An arginine on a helix of the target, a four helix bundle protein, faced the starting nanobody, which met it with an aspartate, a tyrosine, a threonine, an isoleucine and an arginine of its own. All structures and binding effects here were computed rather than measured, and may be mistaken.

Target: MPEAVNKKITGYRDLDVYQNLFRLMTVIITKVIIKLPKEEKFDLVSQMRRASKACPALLAEGFAKRYQKKHWSKYLDDCLGECNEMIHHLEAIIALYSQYYQSKQSLEMLIDQYDKCSRQLTKLKQSWVNYHKNDS

Starting nanobody: QVQLVESGGGLVQVGGSLRLSCVVSGSISKKDIMGWYRQAPGKRREMVADIYTEDLTLYAGSVKGRFTISRDNAKKTSYLQMNNVKPEDTGVYYCRLTSFLSYWGQGTQVTVSS

In silico complex, binder last:
Amino acid sequence: MPEAVNKKITGYRDLDVYQNLFRLMTVIITKVIIKLPKEEKFDLVSQMRRASKACPALLAEGFAKRYQKKHWSKYLDDCLGECNEMIHHLEAIIALYSQYYQSKQSLEMLIDQYDKCSRQLTKLKQSWVNYHKNDS
Amino acid sequence: QVQLVESGGGLVQVGGSLRLSCVVSGSISKKDIMGWYRQAPGKRREMVADIYTEDLTLYAGSVKGRFTISRDNAKKTSYLQMNNVKPEDTGVYYCRLTSFLSYWGQGTQVTVSS
């Protein structure tokens, strides 16, 4: 029974947080930013496209370097920063553009999901800090 | 603890319809994502549909327009309505609940016969 898809980690795609950030990227790009007004095309839209894509990409790149404490930790910190940026952007949408969305409940749910990803990244980082301590 | 139980799988003819259900036991939040994934033999598990809210859903391109995901929070249940099924829809279908952790059901087999 596959109770957890990523019980055995063999690649970055097996990380739960990667899968979650990829799902969020897809929702942001196909369902959220398309509703923003034209004046945001080269501003908020562009920034959210970049940040949402960066989240899973940083994990994919960093995973190849995960056994080097300094490198893996940096990629995880950068990914965490992008999650915080996405939370900020979603809050900005609620503050400025809530009228373009059927309810702010969907946007608040996305904020909650990015916050959960941030906490998963923090736990992942701590587990690798502890791993490297045991190796030294 | 959270458990997910899928039902409704089985044999279905090409072009036919099937409805899958997933009941969640334990505590859930309306902020949790409910979803359906599938896995054909020898392939990676792939997303089929996600439901965030009744007005925020996502579908794999291969099923868009044919499948519909819905949720009933009072019954702690998600549904996948599969219409106009194709042979490539054959596989084991898993429901997923994404909270702080992801929880998965044991899967239900769907077999599309030509």

That target residue was Arg23. Numbering runs sequentially along each chain, not by an antibody scheme. Every edit was made in the binder, and each mutant was compared with the parent sequence, the best design up to that point.

## Leu56Lys

Leu56, in CDR2, lay against target Val27, Lys31, Ser106 and Leu110. Our model estimated that Leu56Lys greatly diminished binding, and the parent sequence was kept. The mutant could not be placed reliably on the target. Lysine probably brought an unwelcome charge to a largely nonpolar patch, close to the target's own lysine.

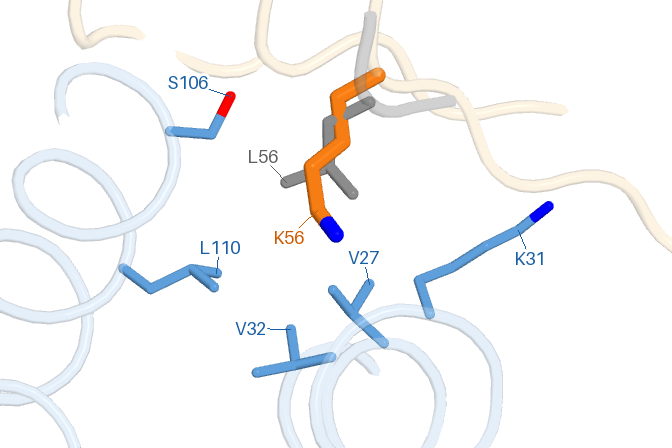
Leu56Lys laid onto the parent's pose, with the old side chain gray, the new one orange, and target Val27, Lys31, Val32, Ser106 and Leu110 blue. Throughout, dashed lines are the polar contacts of just the one model drawn; the discussion ignores those that don't recur across predictions.

## Arg96Tyr

Arg96, in CDR3, hydrogen-bonded to target Asn20 and rested against target Arg23 despite their like charges. With Arg96Tyr, the binder was predicted to grip more loosely, so arginine stayed. Tyrosine only grazed Arg23, and binder Asp55 lost its hydrogen bond to target Ser106. Arginine's reach and hydrogen bonding apparently outweighed any repulsion.

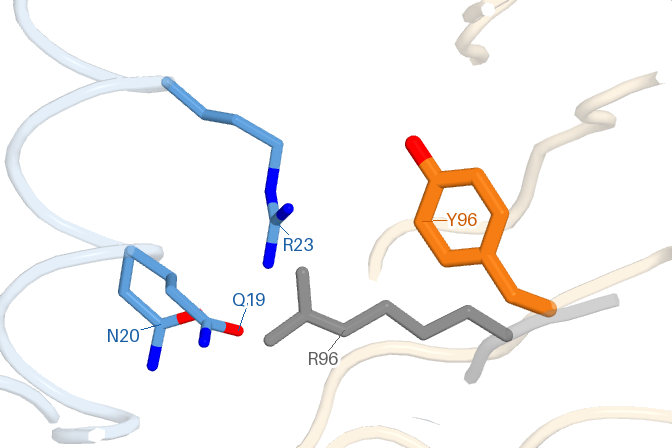
Arg96Tyr with target Gln19, Asn20 and Arg23.

## Phe100Gln

Phe100, in CDR3, contacted target Arg119, Gln120 and Lys123, and its backbone hydrogen-bonded to Gln120. Per the model, Phe100Gln probably left recognition intact, and it was not adopted. Glutamine hydrogen-bonded to target Arg119 and the backbone of target Lys116. On this polar stretch, hydrogen bonds seemed a fair exchange for the ring's contacts.

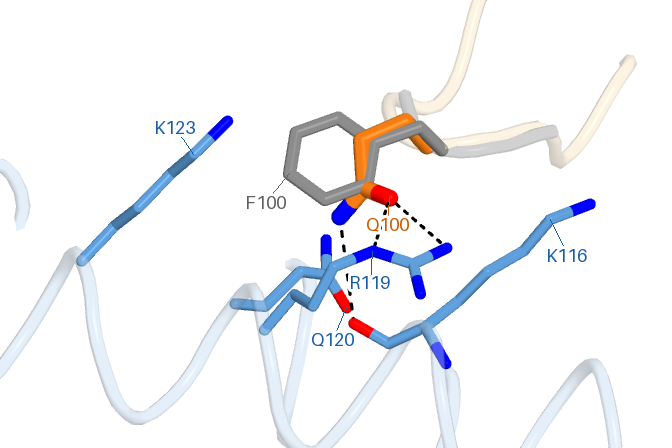
Phe100Gln with target Lys116, Arg119, Gln120 and Lys123.

## Lys31Arg

Binder Lys31, in CDR1, touched target Asp112 and made a backbone hydrogen bond to target Gln113. Lys31Arg was annotated as affinity-neutral in the prediction, and lysine remained. Arginine gave up the Asp112 contact but kept the backbone bond, which needs no particular side chain.

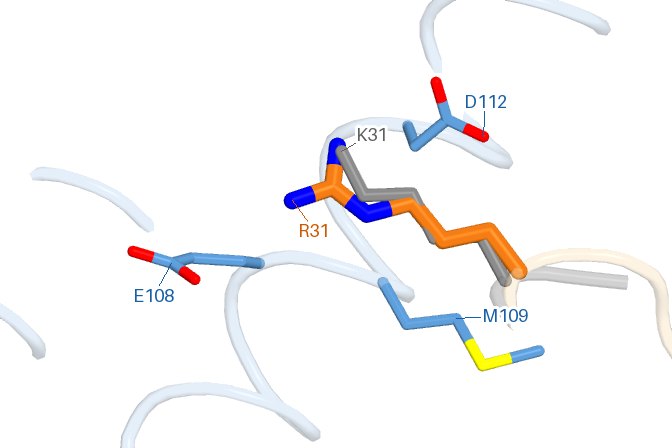
Lys31Arg with target Glu108, Met109 and Asp112.

## Asp55Glu/Tyr103Glu

Asp55, in CDR2, touched target Gln102 and hydrogen-bonded to target Ser106, while Tyr103, in CDR3, had no lasting target contact. Our model estimated that Asp55Glu/Tyr103Glu left binding essentially unchanged, and neither edit was kept. The longer Glu55 held both contacts and added a hydrogen bond to target Ser103, to no evident benefit. Glu103 found no steady partner either.

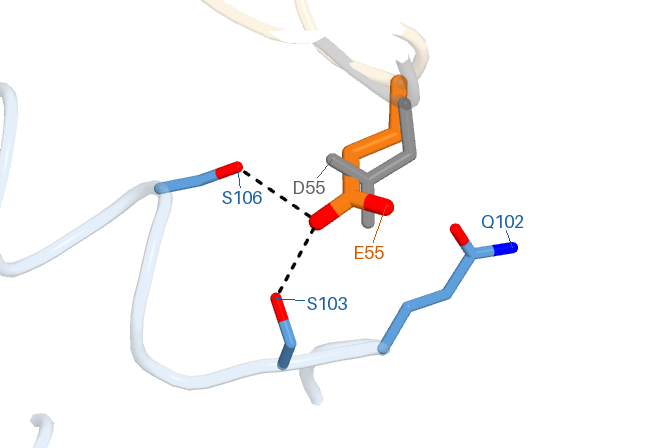
Asp55Glu with target Gln102, Ser103 and Ser106.

## Lys31Ser/Phe100Leu

Binder Lys31 met target Asp112 and Gln113, and Phe100 met target Arg119, Gln120 and Lys123. With Lys31Ser/Phe100Leu, the binder was expected to hold about as tightly as the parent sequence, which stood. Serine touched target Met109 and hydrogen-bonded to Asp112, while leucine leaned on target Lys116 and Arg119. Both backbone hydrogen bonds survived, perhaps explaining why smaller side chains sufficed.

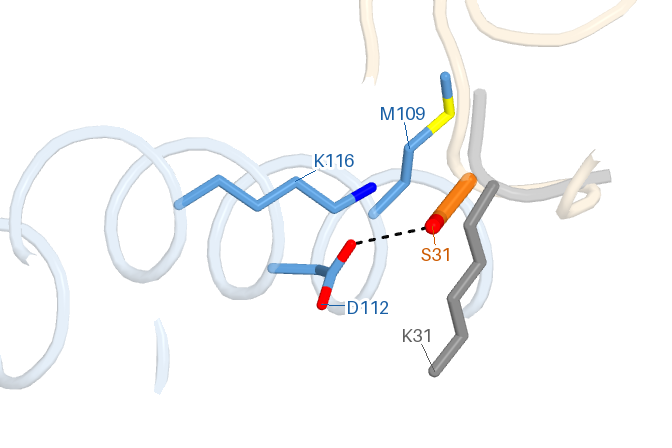
Lys31Ser with target Met109, Asp112 and Lys116.

## Asp55Ser

Asp55 bordered target Gln102 and hydrogen-bonded to target Ser106. Per the model, Asp55Ser probably preserved recognition, and the parent sequence was retained. Serine reproduced both contacts, suggesting that the negative charge was dispensable.

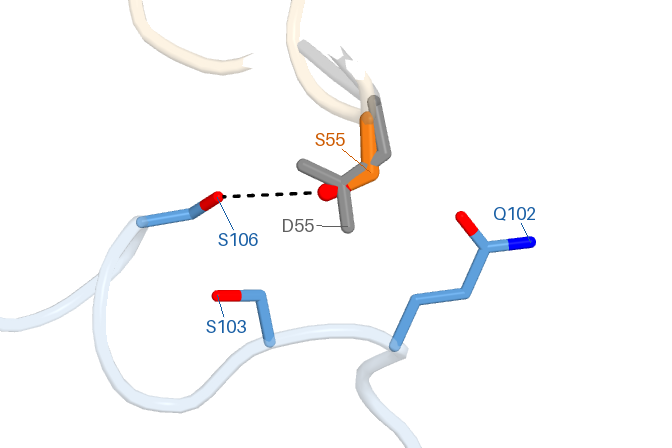
Asp55Ser with target Gln102, Ser103 and Ser106.

## Tyr52Phe

Tyr52, in CDR2, sat against target Val27, Met109 and Leu110. The computed annotation for Tyr52Phe was affinity-enhancing, and this mutant became the parent sequence. Phenylalanine kept those contacts and also reached target Arg23. Removing the hydroxyl probably spared the cost of burying a polar group among nonpolar side chains.

Elsewhere, binder Arg96 traded its bond to target Asn20 for one to Gln19 and a salt bridge with Asp16. Binder Tyr37 and Asp55 lost their hydrogen bonds to the target.

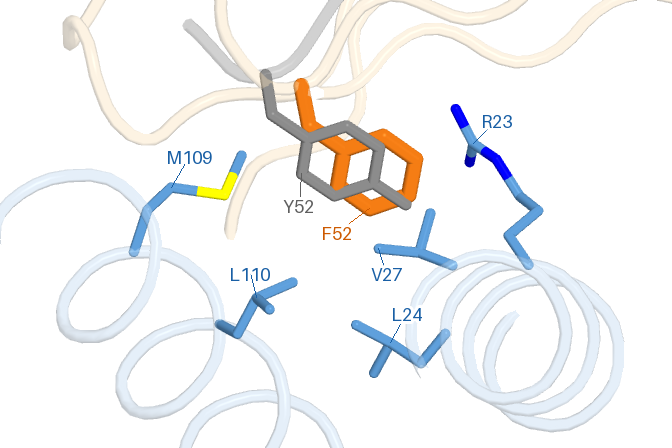
Tyr52Phe with target Arg23, Leu24, Val27, Met109 and Leu110.

## Phe52Asp

Phe52 now contacted target Arg23, Val27, Met109 and Leu110. Our model estimated that Phe52Asp sharply reduced binding, so phenylalanine stayed. No dependable binding arrangement emerged. A short carboxylate presumably left the ring's space unfilled and put a charge against hydrophobic residues.

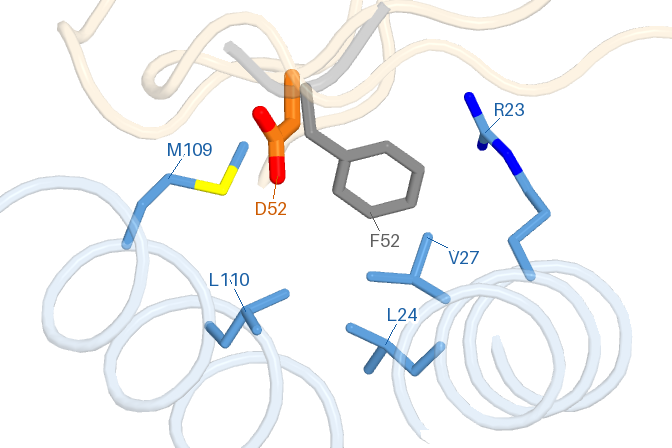
Phe52Asp laid onto the parent's pose, with target Arg23, Leu24, Val27, Met109 and Leu110.

## Leu58Phe/Arg96Asn

Leu58, in CDR2, touched target Thr26 and Val27, while Arg96 engaged target Asp16, Gln19 and Arg23. With Leu58Phe/Arg96Asn, the predicted grip was far looser, and both edits were dropped. Phe58 touched target Thr26 and Thr30 but left Val27, and the short Asn96 merely brushed Arg23. Losing arginine's polar contacts would fit the Arg96Tyr result, but the two edits' effects could not be separated.

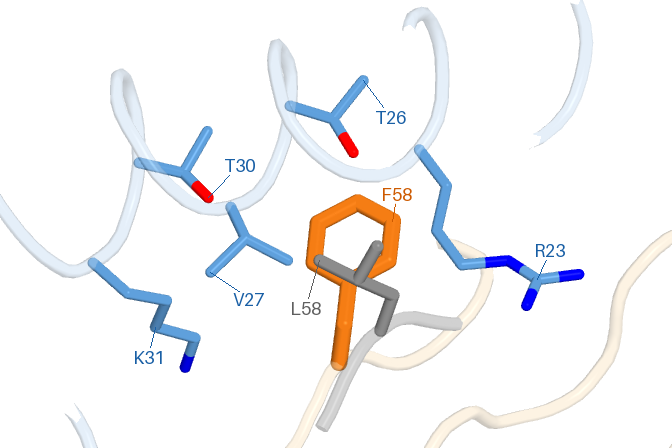
Leu58Phe with target Arg23, Thr26, Val27, Thr30 and Lys31.

## Phe52Glu

Phe52 covered target Val27, Met109 and Leu110, beside Arg23. Per the model, Phe52Glu probably impaired recognition, and the parent sequence held. Glutamate formed a salt bridge with Arg23, hydrogen-bonded to target Gln113 and still touched Met109, but lost Val27 and Leu110. Binder Asp32 also lost its salt bridge with target Lys116. Reaching Arg23 may explain why glutamate cost less than aspartate, yet charge pairing apparently could not replace hydrophobic contact.

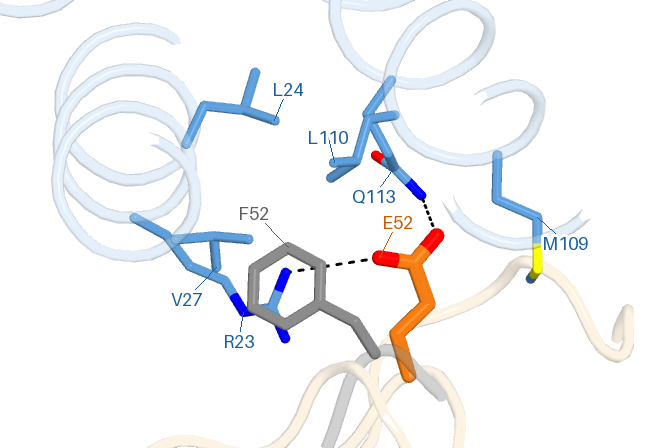
Phe52Glu with target Arg23, Leu24, Val27, Met109, Leu110 and Gln113.

## Ile33His/Thr57Ser

Ile33, in CDR1, rested on target Arg23 and Gln113, and Thr57, in CDR2, only skimmed target Lys31. Ile33His/Thr57Ser was annotated as strongly affinity-reducing in the prediction and was discarded. Histidine hydrogen-bonded to Arg23 but gave up isoleucine's close contacts, while Ser57 remained marginal. A polar ring at position 33 was the likelier cause, though neither edit was tested alone.

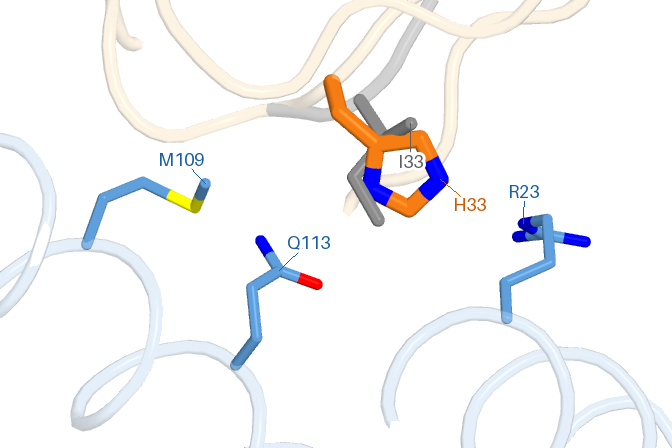
Ile33His with target Arg23, Met109 and Gln113.

## Ile33Val

Ile33 again began against target Arg23 and Gln113. Our model estimated that Ile33Val boosted binding, and the edit entered the parent sequence. Valine kept both contacts and added target Met109. Binder Asp50 settled against Arg23, Leu58 reached target Lys31, and Arg96 regained its bond to target Asn20 while easing off Arg23. A slightly smaller branched side chain may have let the surfaces fit more closely.

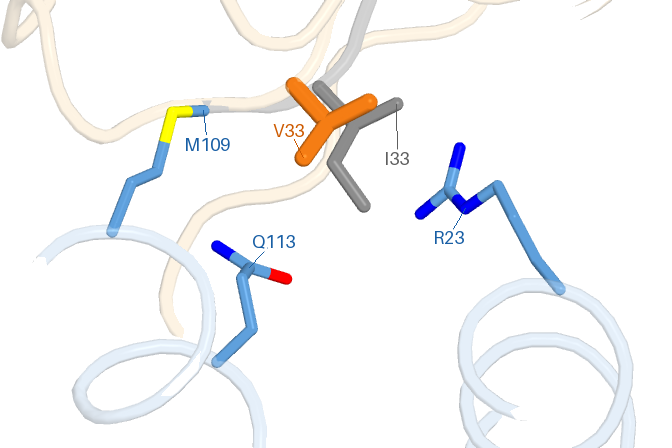
Ile33Val with target Arg23, Met109 and Gln113.

## Asp32Tyr/Asp55Gln

Asp32, in CDR1, formed a salt bridge with target Lys116, and Asp55 touched target Gln102. With Asp32Tyr/Asp55Gln, the binder was predicted to grip more tightly, and both edits were carried forward. Tyr32 made only glancing contact with target Met109 and Gln113, and Gln55 lay against target Ser103. Lys116 instead hydrogen-bonded to binder Ser29 and the backbone of binder Lys31. This CDR1 rearrangement may have helped, but neither edit could be credited alone.

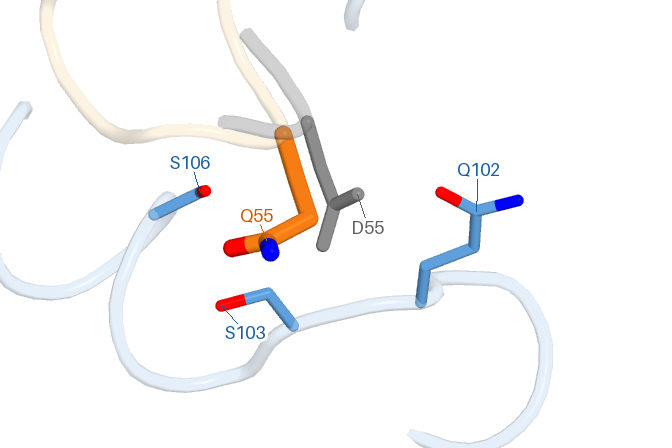
Asp55Gln with target Gln102, Ser103 and Ser106.

## Phe100Leu

In this parent sequence, Phe100 contacted only target Arg119. Per the model, Phe100Leu probably had little effect on recognition, and phenylalanine remained. Leucine touched target Lys116 and Arg119, and binder Ser99 gained a hydrogen bond to Lys116. As before, the position did not seem to need a ring.

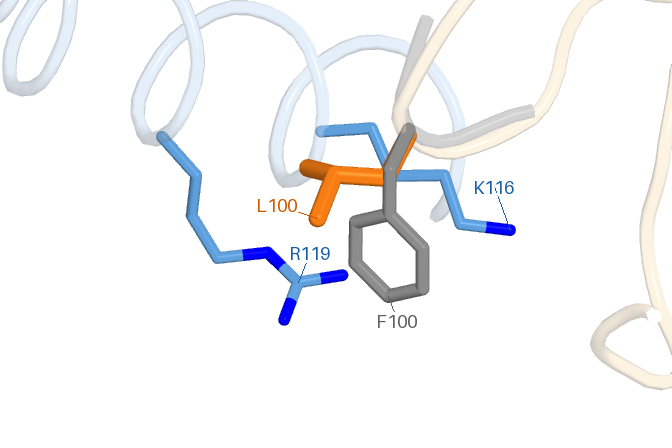
Phe100Leu with target Lys116 and Arg119.

## Tyr32Gly

Tyr32 lightly touched target Met109 and Gln113. The computed annotation for Tyr32Gly was affinity-reducing, so tyrosine stayed. Glycine's contacts were similarly faint, so they did not explain the loss. However, binder Ser29 lost its bond to target Lys116, and binder Lys31 left target Met109 and Asp112. Glycine's flexibility may have unsettled CDR1.

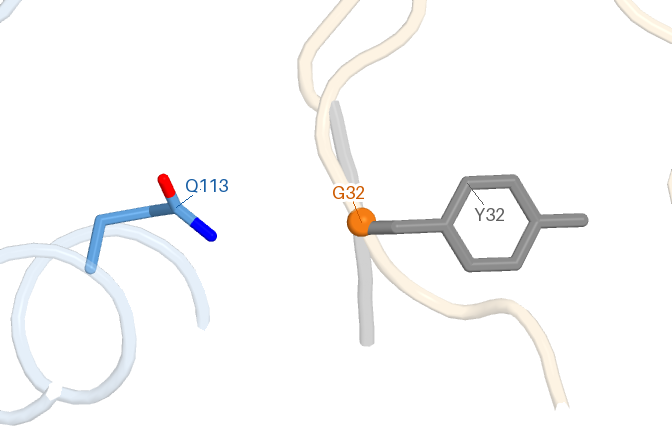
Tyr32Gly with target Gln113.

## What the predictions favored

The best design was Asp32Tyr/Ile33Val/Tyr52Phe/Asp55Gln, with a confidently modelled interface and far better predicted binding than the starting nanobody.

Final nanobody: QVQLVESGGGLVQVGGSLRLSCVVSGSISKKYVMGWYRQAPGKRREMVADIFTEQLTLYAGSVKGRFTISRDNAKKTSYLQMNNVKPEDTGVYYCRLTSFLSYWGQGTQVTVSS

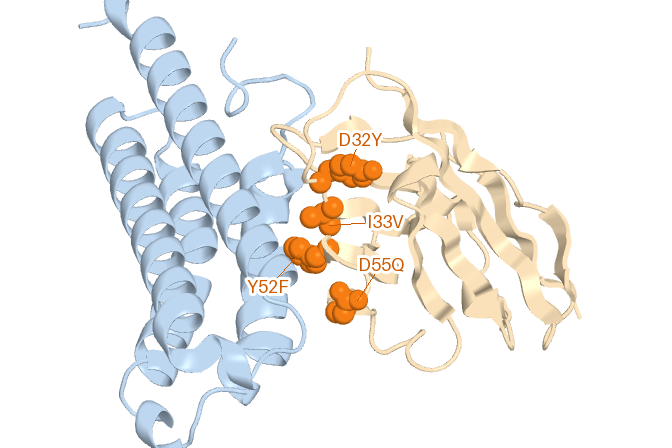
The final complex, with the target pale blue, the binder pale orange and side chains that differ from the start as orange spheres.

The predictions favored hydrophobic side chains over target Leu24, Val27, Met109 and Leu110, supplied by binder Phe52 and Leu56. Around target Arg23, they favored a compact valine at binder position 33 and arginine at 96, which reached target Asp16, Gln19 and Asn20. Binder Asp50 and Thr98 also bonded to Arg23, Thr53 to target Ser106, and Arg44 to target Asp14, although none of these was varied.

Binder positions 31, 55 and 100 tolerated several side chains, and extra hydrogen bonds there brought no clear predicted gain. Position 32 did better with tyrosine than glycine. Histidine at 33 and phenylalanine at 58 remained suspect, having appeared only in poorly faring pairs. Above all, the predictions argued against giving up Arg96 or placing a charge at 52 or 56, even one that could pair with target Arg23.